# Reshaping a minibinder against a bacterial methyltransferase

Our target is a bacterial SAM-dependent methyltransferase: MYSEAGRRANDGERQTDGGRGAATYTSTMAEWFADESLWEAIYPFEFPDAVIAAGETQVASALRLRGVPQAGRALDLGCGPGRHAIALASRGFTVTAVDLSAFHLAKAKEHVATAGLVIELLRADMRAFVRPDSFDLALSLFTSFGYFDAAEDDLRVLQNVHQSLRPGGALVMDMVSKECLARNFDATTSHKVPDGSLLFQRHAIRDDWTRVSNEWTVVTGTQARTFDFSLRVYSGRELRDLLVRAGFASVDLYGGLDGRRYGLEAERLVAVASKHGRDAD

We start from this 90-residue minibinder: MTKFIKDAAAQGESFALQRLLKKAIKELKKEKGKDFDKNAFLLGKYSKEEQKEIVKKMLELWKEEKKIDEEIDLDEAFEEAYSFLNRPSF

Computed backbone of the complex, before any changes:
Amino acid sequence: MYSEAGRRANDGERQTDGGRGAATYTSTMAEWFADESLWEAIYPFEFPDAVIAAGETQVASALRLRGVPQAGRALDLGCGPGRHAIALASRGFTVTAVDLSAFHLAKAKEHVATAGLVIELLRADMRAFVRPDSFDLALSLFTSFGYFDAAEDDLRVLQNVHQSLRPGGALVMDMVSKECLARNFDATTSHKVPDGSLLFQRHAIRDDWTRVSNEWTVVTGTQARTFDFSLRVYSGRELRDLLVRAGFASVDLYGGLDGRRYGLEAERLVAVASKHGRDAD
Amino acid sequence: MTKFIKDAAAQGESFALQRLLKKAIKELKKEKGKDFDKNAFLLGKYSKEEQKEIVKKMLELWKEEKKIDEEIDLDEAFEEAYSFLNRPSF
């Protein structure tokens, strides 16, 4: 998973309170991406310095796809440690960056301060975040979408983004699609960081290709922790149709931020969704 | 950062690199009978020479896919690729 946003709903740590406590009766109420211990445990794997530094290249590429002037008002959805928000602000954008994880936002605050930048950092749930007619550009990069159990919540997120964009504004999204995953699926993968910590991932396709289940075990020193969660996965067509349902006037699909065609050579699903201009009708 | 990694970062980071890794392992088995394992590579279980052989093949495949003849320093590409490959994916 390549998301800077929180991870998908699946209570990977909901263990023993399922015994006889009241939490057993509400086990589906705990959302996996609200578990700060997950984000703390995987941060050294997810955001080594090279990955943070890559944010500049990724924003430059996203801007090229959109064709947006250098300045404007930008929203970074699921901003994680802030690598894209910082890149946008360095290019002269007025940036609002949103994430549900307090841990991620603390990291973003550190990075923003070190960069000497001013960025509005908000702890917010993208299902509820709306600022009507406020942004020229919104980014949802590296699988910061598809987190919610209810499909209606994914649509609500896109409707909220559409409403928050000014006329003529656009959303750029990036994720791993059904097509890309079918081409490049790994049932298991392993990772190692310089301090010797290990991450083991087990993945499976579930619910007739609707979801990918994830079992991640982090080993640090003598301790091991396992997190279980699932992610909704979209085909290119499904994402395009959902964006049109959310109100976007047009949607262009690419196989990567470099602008390659969305087809057999696609590495990821990138969508550029455009909102109607005020009087373009 | 090498052009190899800048390209991978723009296109999908570890997901794209892991596809190249799997392809490289498959081609080395086909061409040279070497039966490398992706997870053993990621965990650093092979000799440094073997690890570099795999990354060299990844770089060759990337050059073919992109139709690039640019020289890339293998030692730099190895360190960068390995760092990115150890970022988790699905």
């Amino acid at each position: 998973m390549y998301s800077e946003a929180g991870r998908r709903a699946n209570d990977g740590e909901r263990q023993t309170d399922g015994g006889r406590g009241a939490a057993t009766y509400t086990s589906t109420m705990a959302e996996w991406f609200a578990d700060e211990s997950l984000w703390e445990a995987i941060y050294p794997f997810e955001f080594p310095d090279a990955v943070i530094a890559a944010g500049e290249t990724q924003v430059a590429s996203a801007l090229r796809l959109r064709g947006v002037p250098q300045a404007g008002r930008a929203l970074d959805l699921g901003c994680g440690p802030g690598r894209h928000a910082i890149a946008l602000a360095s290019r002269g954008f007025t940036v609002t960056a949103v994430d549900l994880s307090a841990f991620h936002l603390a990291k973003a605050k550190e990075h923003v301060a070190t960069a000497g930048l001013v960025i509005e950092l908000l702890r917010a749930d993208m299902r509820a975040f709306v600022r009507p007619d406020s942004f020229d550009l919104a980014l949802s990069l590296f699988t910061s979408f598809g987190y919610f159990d209810a499909a209606e919540d994914d649509l609500r997120v896109l409707q909220n983004v559409h409403q928050s964009l000014r006329p003529g504004g656009a959303l750029v999204m990036d994720m791993v699609s059904k097509e890309c995953l079918a081409r490049n699926f790994d049932a298991t993968t392993s990772h190692k960081v310089p301090d010797g910590s290990l991450l083991f991932q087990r993945h499976a396709i579930r619910d007739d290709w609707t979801r990918v289940s994830n079992e991640w075990t982090v080993v640090t020193g003598t301790q091991a922790r396992t997190f279980d969660f699932s992610l909704r996965v979209y085909s290119g067509r499904e994402l395009r149709d959902l964006l049109v349902r959310a109100g976007f006037a047009s949607v262009d699909l690419y196989g990567g931020l470099d602008g390659r065609r969305y087809g057999l050579e696609a590495e990821r699903l990138v969508a550029v969704a455009s909102k109607h201009g005020r009087d373009a009708d | 950062m090498t052009k190899f990694i800048k390209d991978a970062a723009a296109q999908g980071e570890s997901f794209a690199l892991q596809r190249l890794l799997k392809k490289a392992i498959k081609e080395l088995k086909k061409e040279k009978g070497k039966d490398f394992d992706k997870n053993a590579f990621l965990l650093g279980k092979y000799s440094k020479e073997e690890q570099k052989e795999i990354v060299k093949k990844m770089l060759e495949l990337w050059k073919e896919e992109k139709k690039i003849d640019e020289e890339i320093d293998l030692d730099e590409a190895f360190e960068e690729a390995y760092s990115f490959l150890n970022r988790p994916s699905f």

Let's walk around the site. The target offers a helical patch around Phe45, Ala50 and Gln58, with Arg83 nearby. Its strands present Ser190, His191 and Trp216, and its loops carry the charges of Asp186, Asp258, Arg260 and Glu267.

Each trial changes the current lead, our best binder so far. All structures and binding effects here are computed, not measured, and may be mistaken.

## Glu13Tyr and Arg19Tyr

We begin with two charged binder residues becoming tyrosine. Glu13, in a loop, forms a salt bridge with the target's Arg83 and hydrogen-bonds to its Gln58. Arg19, in helix 2, pairs with target Glu267.

Versus the starting design, this variant is probably the weaker binder. Tyr13 rests against target Gln58, and Tyr19 against target Arg183 and Asn184. Both salt bridges are gone, and neutral rings apparently cannot make up for them.

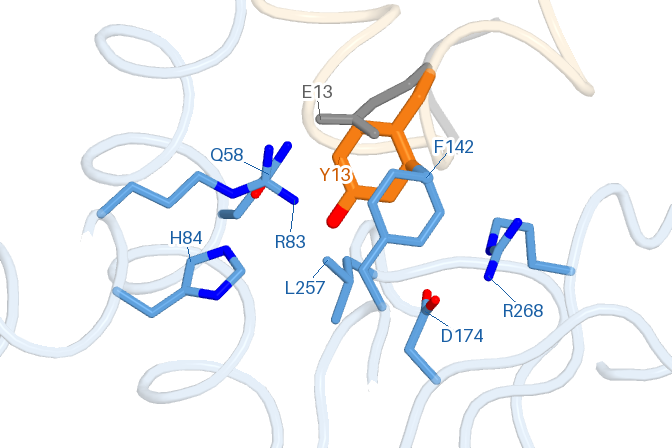
Glu13Tyr, with the old side chain gray, the new one orange, and target residues including Gln58, Arg83 and Phe142 blue. Only one of the repeated predictions is pictured each time, with dashes for its possible hydrogen bonds; the text follows the consensus of the predictions, so the two can differ.

## Leu43Pro and Phe90Tyr

The binder's Leu43, in helix 3, touches target Ser190 and Phe200, while its terminal Phe90 touches target Thr143 and Leu231.

Following the changes to proline and tyrosine, the complex is predicted to be less stable. Pro43 meets target Lys192, and Tyr90 relocates, hydrogen-bonding to the target backbone at Asn184 and Asp186. Proline may strain the helix, though we cannot separate the two effects.

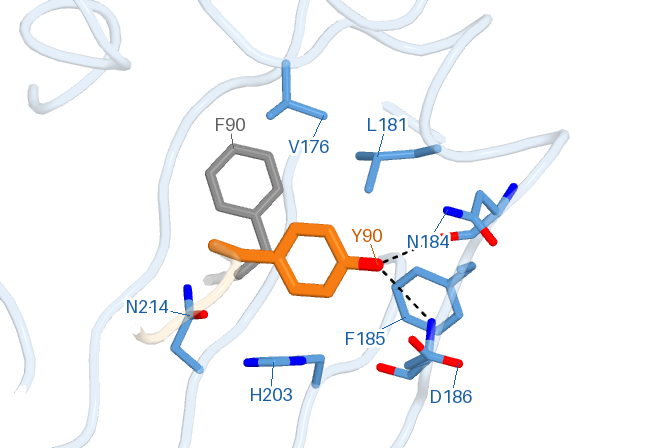
Phe90Tyr with target Leu181, Asn184, Phe185, Asp186 and His203.

## Gly12Leu, Arg19Tyr, Lys22Arg and Leu43Thr

Here the binder's Gly12 just grazes target Phe142 and Arg268. Its Arg19 and Lys22 pair with target Glu267 and Asp186, respectively, and its Leu43 lies against the target's strands.

This variant's modelled grip is far looser than before. It has no reliable placement, so we cannot read new contacts. Leucine may crowd a loop that needs glycine, but any of the changes could contribute.

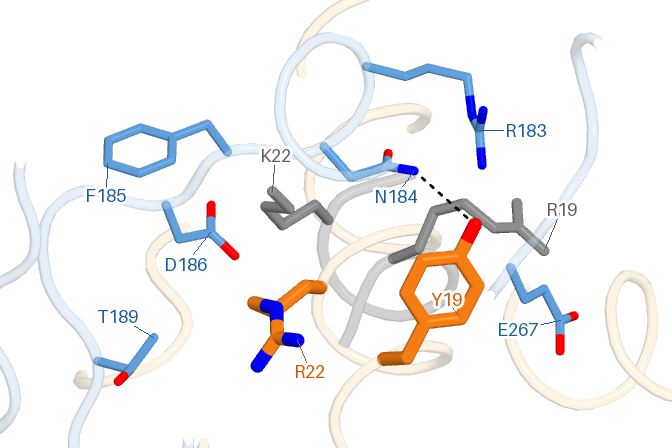
Lys22Arg and Arg19Tyr with target Asn184, Asp186 and Glu267.

## Gly12Leu and Pro88Arg

Now the same glycine change accompanies one in the binder's tail, where Pro88 nestles among target Phe45, Glu46, Leu199 and Trp216.

The computation gives much weaker binding, with no dependable bound arrangement. A long, charged arginine seems ill suited to that largely hydrophobic pocket, although Gly12Leu is also a suspect.

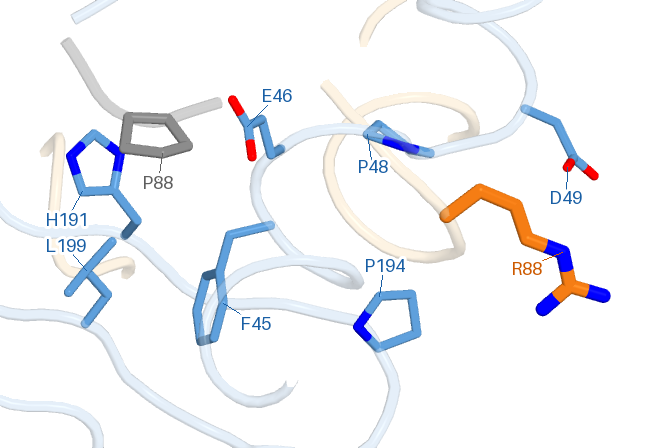
Pro88Arg, overlaid on the earlier design's pose, with target Phe45, Glu46 and Leu199.

## Gln11Asn and Lys66Gly

Gln11, in the binder's first helix, hydrogen-bonds to target Asp258 and Arg260. Lys66, in helix 4, pairs with that aspartate but sits near the positive arginine.

Against the current lead, this variant is probably about as good a binder. Asn11 keeps the hydrogen bonds, and Gly66 makes no lasting contact. Losing an attraction and a repulsion together may roughly cancel out. We stay with the starting design.

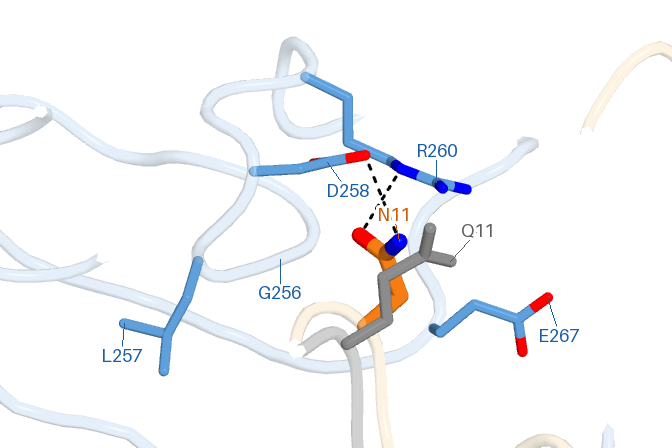
Gln11Asn with target Asp258, Arg260 and Glu267.

## Glu13Leu and Arg87Lys

Recall that binder Glu13 engages target Gln58 and Arg83. Arg87, in the binder's tail, hydrogen-bonds to the backbone of target Glu46 and leans on target Val51.

With leucine and lysine in place, the predicted complex is much less stable. Leu13 hardly reaches the target, while Lys87 keeps the packing but loses the hydrogen bond. The missing polar links are a likely cause.

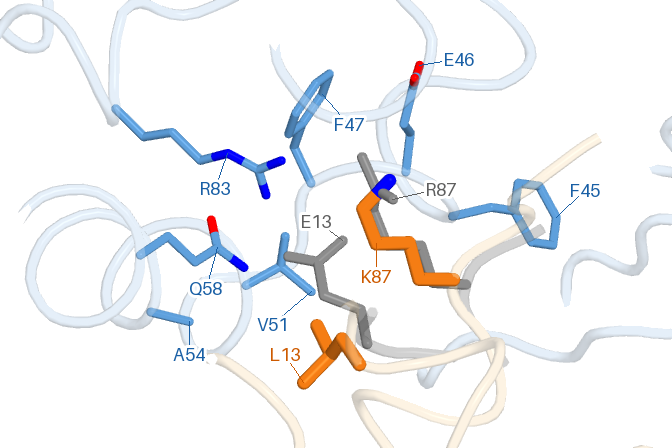
Arg87Lys and Glu13Leu with target Glu46, Val51, Gln58 and Arg83.

## Ala9Gln, Gly12Leu, Arg87Ile and Ser89Arg

This trial revisits the binder's Gly12 and Arg87 and adds two positions that hydrogen-bond through their backbones: Ala9 to target Gln58, and Ser89 to target Gln201 and His203.

The expected grip is far looser, and the binder finds no convincing position. Added bulk in both the loop and the tail might prevent seating, but no single change is isolated.

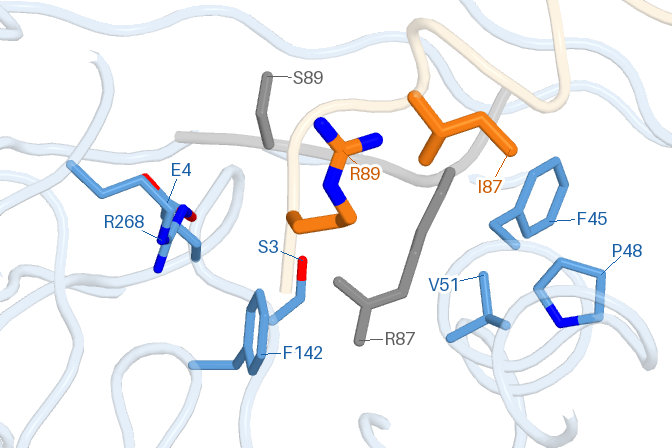
Arg87Ile and Ser89Arg with target Phe45, Pro48, Val51 and Phe142.

## Gln18Phe and Pro88Ala

Binder Gln18, in helix 2, only brushes target Asp186, Thr189 and His191. It becomes phenylalanine, while the pocket-filling Pro88 becomes alanine.

Computed binding is much weaker, with no trustworthy arrangement to inspect. Alanine is nonpolar but lacks proline's ring, which may both fill the pocket and stiffen the tail. The new phenylalanine could also interfere.

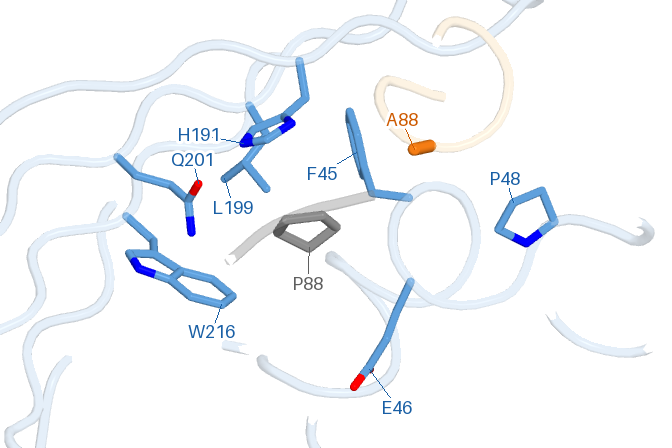
Pro88Ala, overlaid on the earlier design's pose, with target Phe45, Leu199 and Trp216.

## Ala16Val and Arg87Glu

Binder Ala16 touches target Glu267. Binder Arg87 holds the backbone of target Glu46 but lies near the target's positive Arg83. What does reversing its charge do?

Compared with the current lead, the double variant is probably the weaker binder. Val16 still touches target Glu267, but Glu87 scarcely contacts anything. Losing arginine's packing and hydrogen bond seems to outweigh any relief from repulsion.

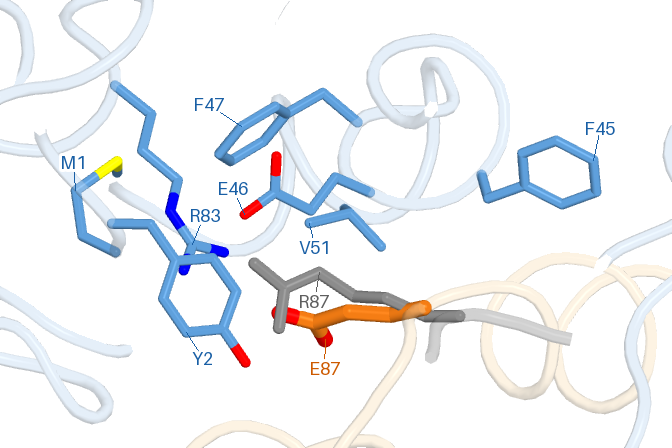
Arg87Glu with target Phe45, Glu46, Val51 and Arg83.

## Gln11Met and Ser89Thr

Binder Gln11, the hydrogen-bond partner of target Asp258 and Arg260, becomes methionine. Binder Ser89, whose backbone binds target Gln201 and His203, becomes threonine.

Following these changes, the complex is predicted to be more stable. Met11 gives up the hydrogen bonds and lies against target Arg260 and Glu267, while binder Ala10 gains a backbone bond to target Asp258. Thr89 keeps only the Gln201 bond. Helix 1 may be seated better, though either change could be responsible. We carry both forward.

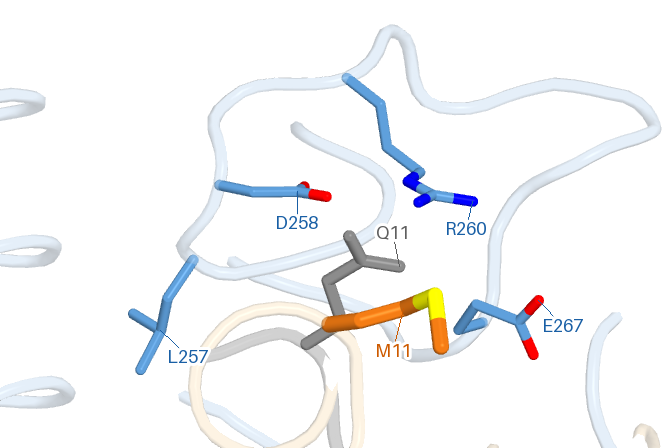
Gln11Met with target Leu257, Asp258, Arg260 and Glu267.

## Phe36Leu and Ser83Ala

The binder's Phe36 sits in a loop without lasting target contact. Its Ser83, in helix 5, skims target Pro48 and Ala50.

This variant's predicted grip is tighter than before. Leu36 remains off the interface, while Ala83 settles against target Pro48. Alanine favors helices and suits a nonpolar neighbor, which may explain the gain, though Leu36 could help indirectly. Both join the current lead.

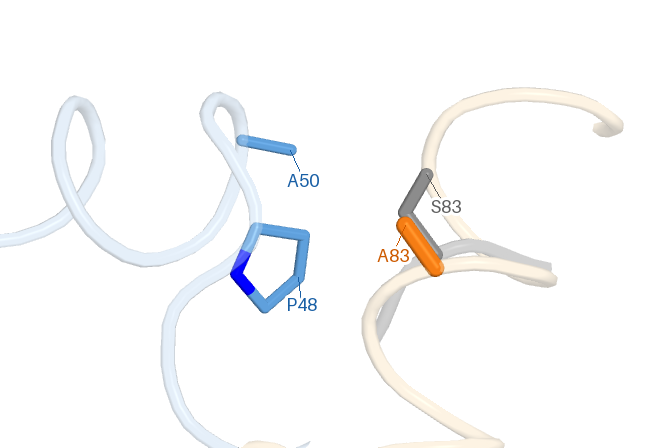
Ser83Ala with target Pro48 and Ala50.

## Lys38Glu, Ala83Met, Phe84Tyr and Pro88Lys

Binder Lys38, in helix 3, pairs with target Asp186. The binder's Ala83 and Phe84 cover the target patch from Pro48 to Ala54, and its Pro88 occupies the pocket.

Here we compute far weaker binding, and the binder's placement is uncertain. Plausibly, glutamate repels Asp186 and lysine fits the pocket poorly.

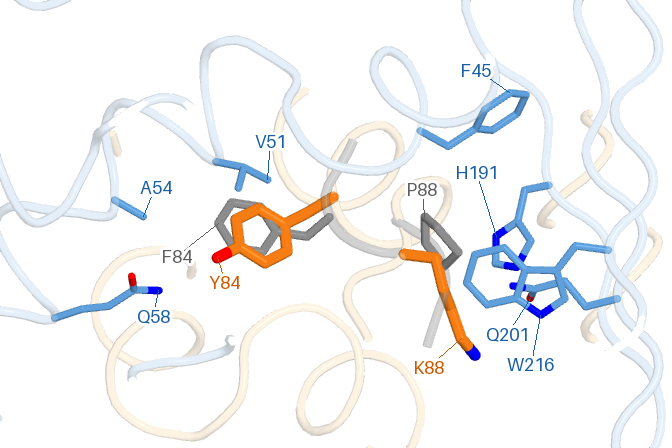
Pro88Lys and Phe84Tyr with target Phe45, Val51, Ala54 and Trp216.

## Lys6Leu, Gln18Ser, Leu42Asn and Arg87Ile

The binder's Lys6 and Gln18 make only glancing contacts. Its Leu42 rests on target Ser190, and its Arg87 now also forms a salt bridge with target Glu46.

Versus the current lead, this variant is probably a much weaker binder. No clear bound position emerges. Removing arginine's polar links is one plausible cause, and losing Leu42's packing is another.

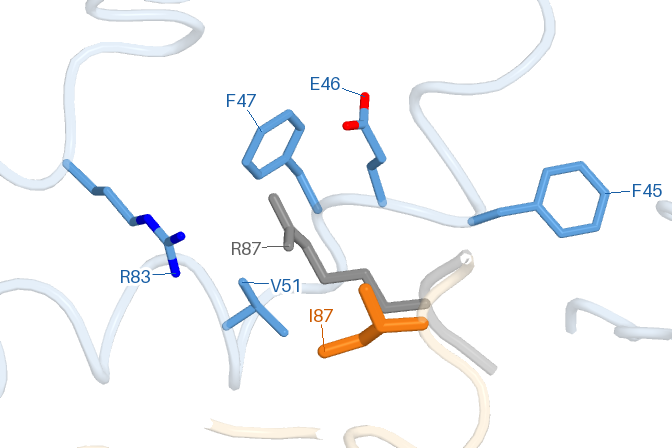
Arg87Ile with target Glu46, Val51 and Arg83.

## Ala8Ile, Phe15Met, Phe84Ile and Asn86Gln

Binder Ala8 has no steady partner, while Phe15, in helix 2, touches target Val176, Cys180, Leu181 and Asn184. In helix 5, Phe84 covers target Ala50, Val51 and Ala54, and Asn86 hydrogen-bonds with target His191 and Lys192.

After these changes, the modelled complex is more stable. Ile8 stays off the interface, Met15 retains target Val176 and Cys180, Ile84 retains target Ala50 and Val51, and Gln86 preserves the hydrogen bonds. Binder Ala9 shifts onto target Ala54 and Thr57, but the contacts do not clearly explain the gain. All four changes carry forward.

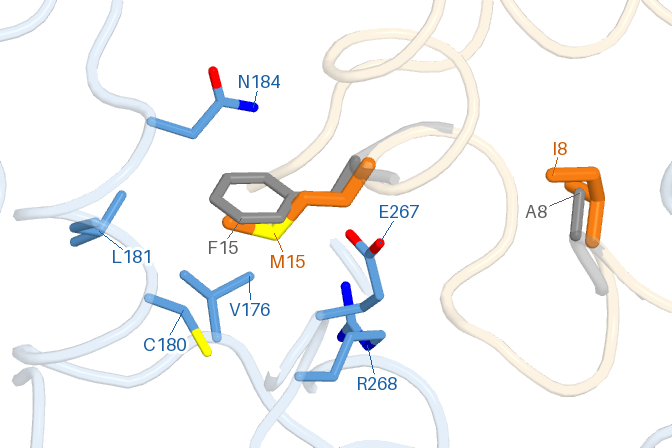
Phe15Met and Ala8Ile with target Val176, Cys180, Leu181 and Asn184.

## Glu13Asp and Glu80Thr

Binder Glu13, still engaging target Gln58 and Arg83, is shortened by one carbon. Binder Glu80, which just grazes target Ala50, becomes threonine.

The predicted grip is far looser. Thr80 remains marginal, while Asp13 loses both the salt bridge and the hydrogen bond. This suggests that position 13 needs reach as well as charge.

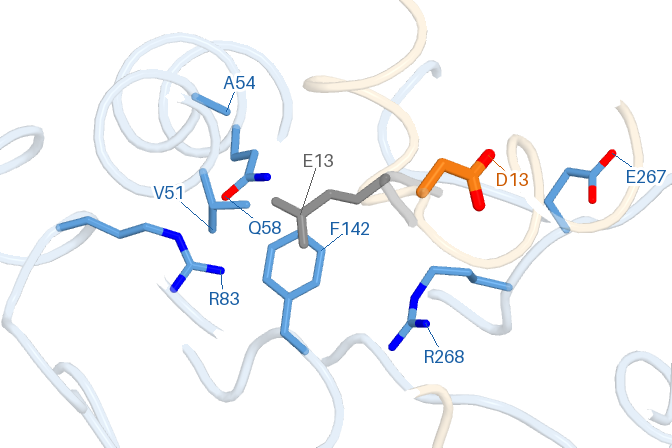
Glu13Asp with target Gln58, Arg83 and Phe142.

## Gly12Trp, Arg19Trp, Lys22Trp and Arg87Tyr

Aromatic rings replace the binder's lightly touching Gly12, along with its Arg19, Lys22 and Arg87, which hold target Glu267, Asp186 and Glu46, respectively.

The calculation returns much weaker binding and no reliable placement. Crowding and lost polar links probably both contribute.

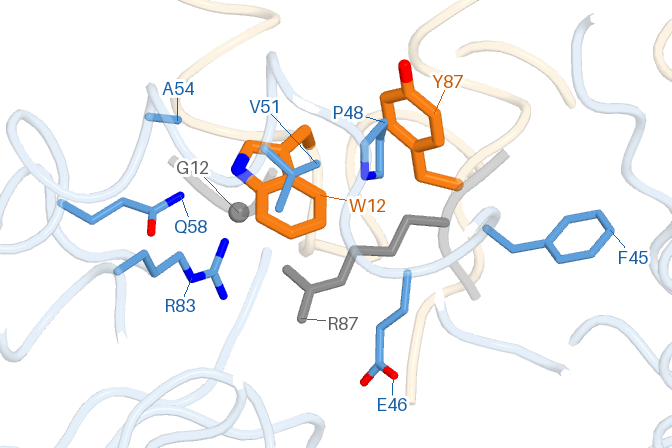
Arg87Tyr and Gly12Trp with target Phe45, Glu46, Val51 and Arg83.

## What this target wants from a binder

Our best design carries Ala8Ile, Gln11Met, Phe15Met, Phe36Leu, Ser83Ala, Phe84Ile, Asn86Gln and Ser89Thr. It is predicted to bind far better than the start, with a confidently modelled interface.

Here is its sequence: MTKFIKDIAAMGESMALQRLLKKAIKELKKEKGKDLDKNAFLLGKYSKEEQKEIVKKMLELWKEEKKIDEEIDLDEAFEEAYAILQRPTF

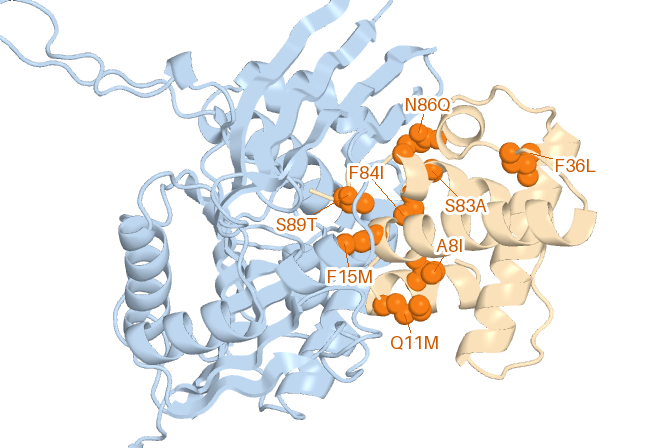
The whole final complex, with the target pale blue, the binder pale orange, and side chains that differ from the start as orange spheres.

Because the changes came in groups, our lessons are inferences. The predictions favor glutamate at binder position 13, reaching target Gln58 and Arg83, and positive side chains at 19, 22 and 38, facing target Glu267 and Asp186. In the binder's tail, they favor Arg87 against the target backbone and Pro88 among target Phe45, Leu199 and Trp216.

Around those anchors, they favor nonpolar packing from the binder: methionine at 11 and 15, leucine at 42 and 43, alanine at 83 and isoleucine at 84. They argue against adding bulk at Gly12, shortening Glu13, trading salt bridges for aromatic rings, or replacing Arg87 or Pro88.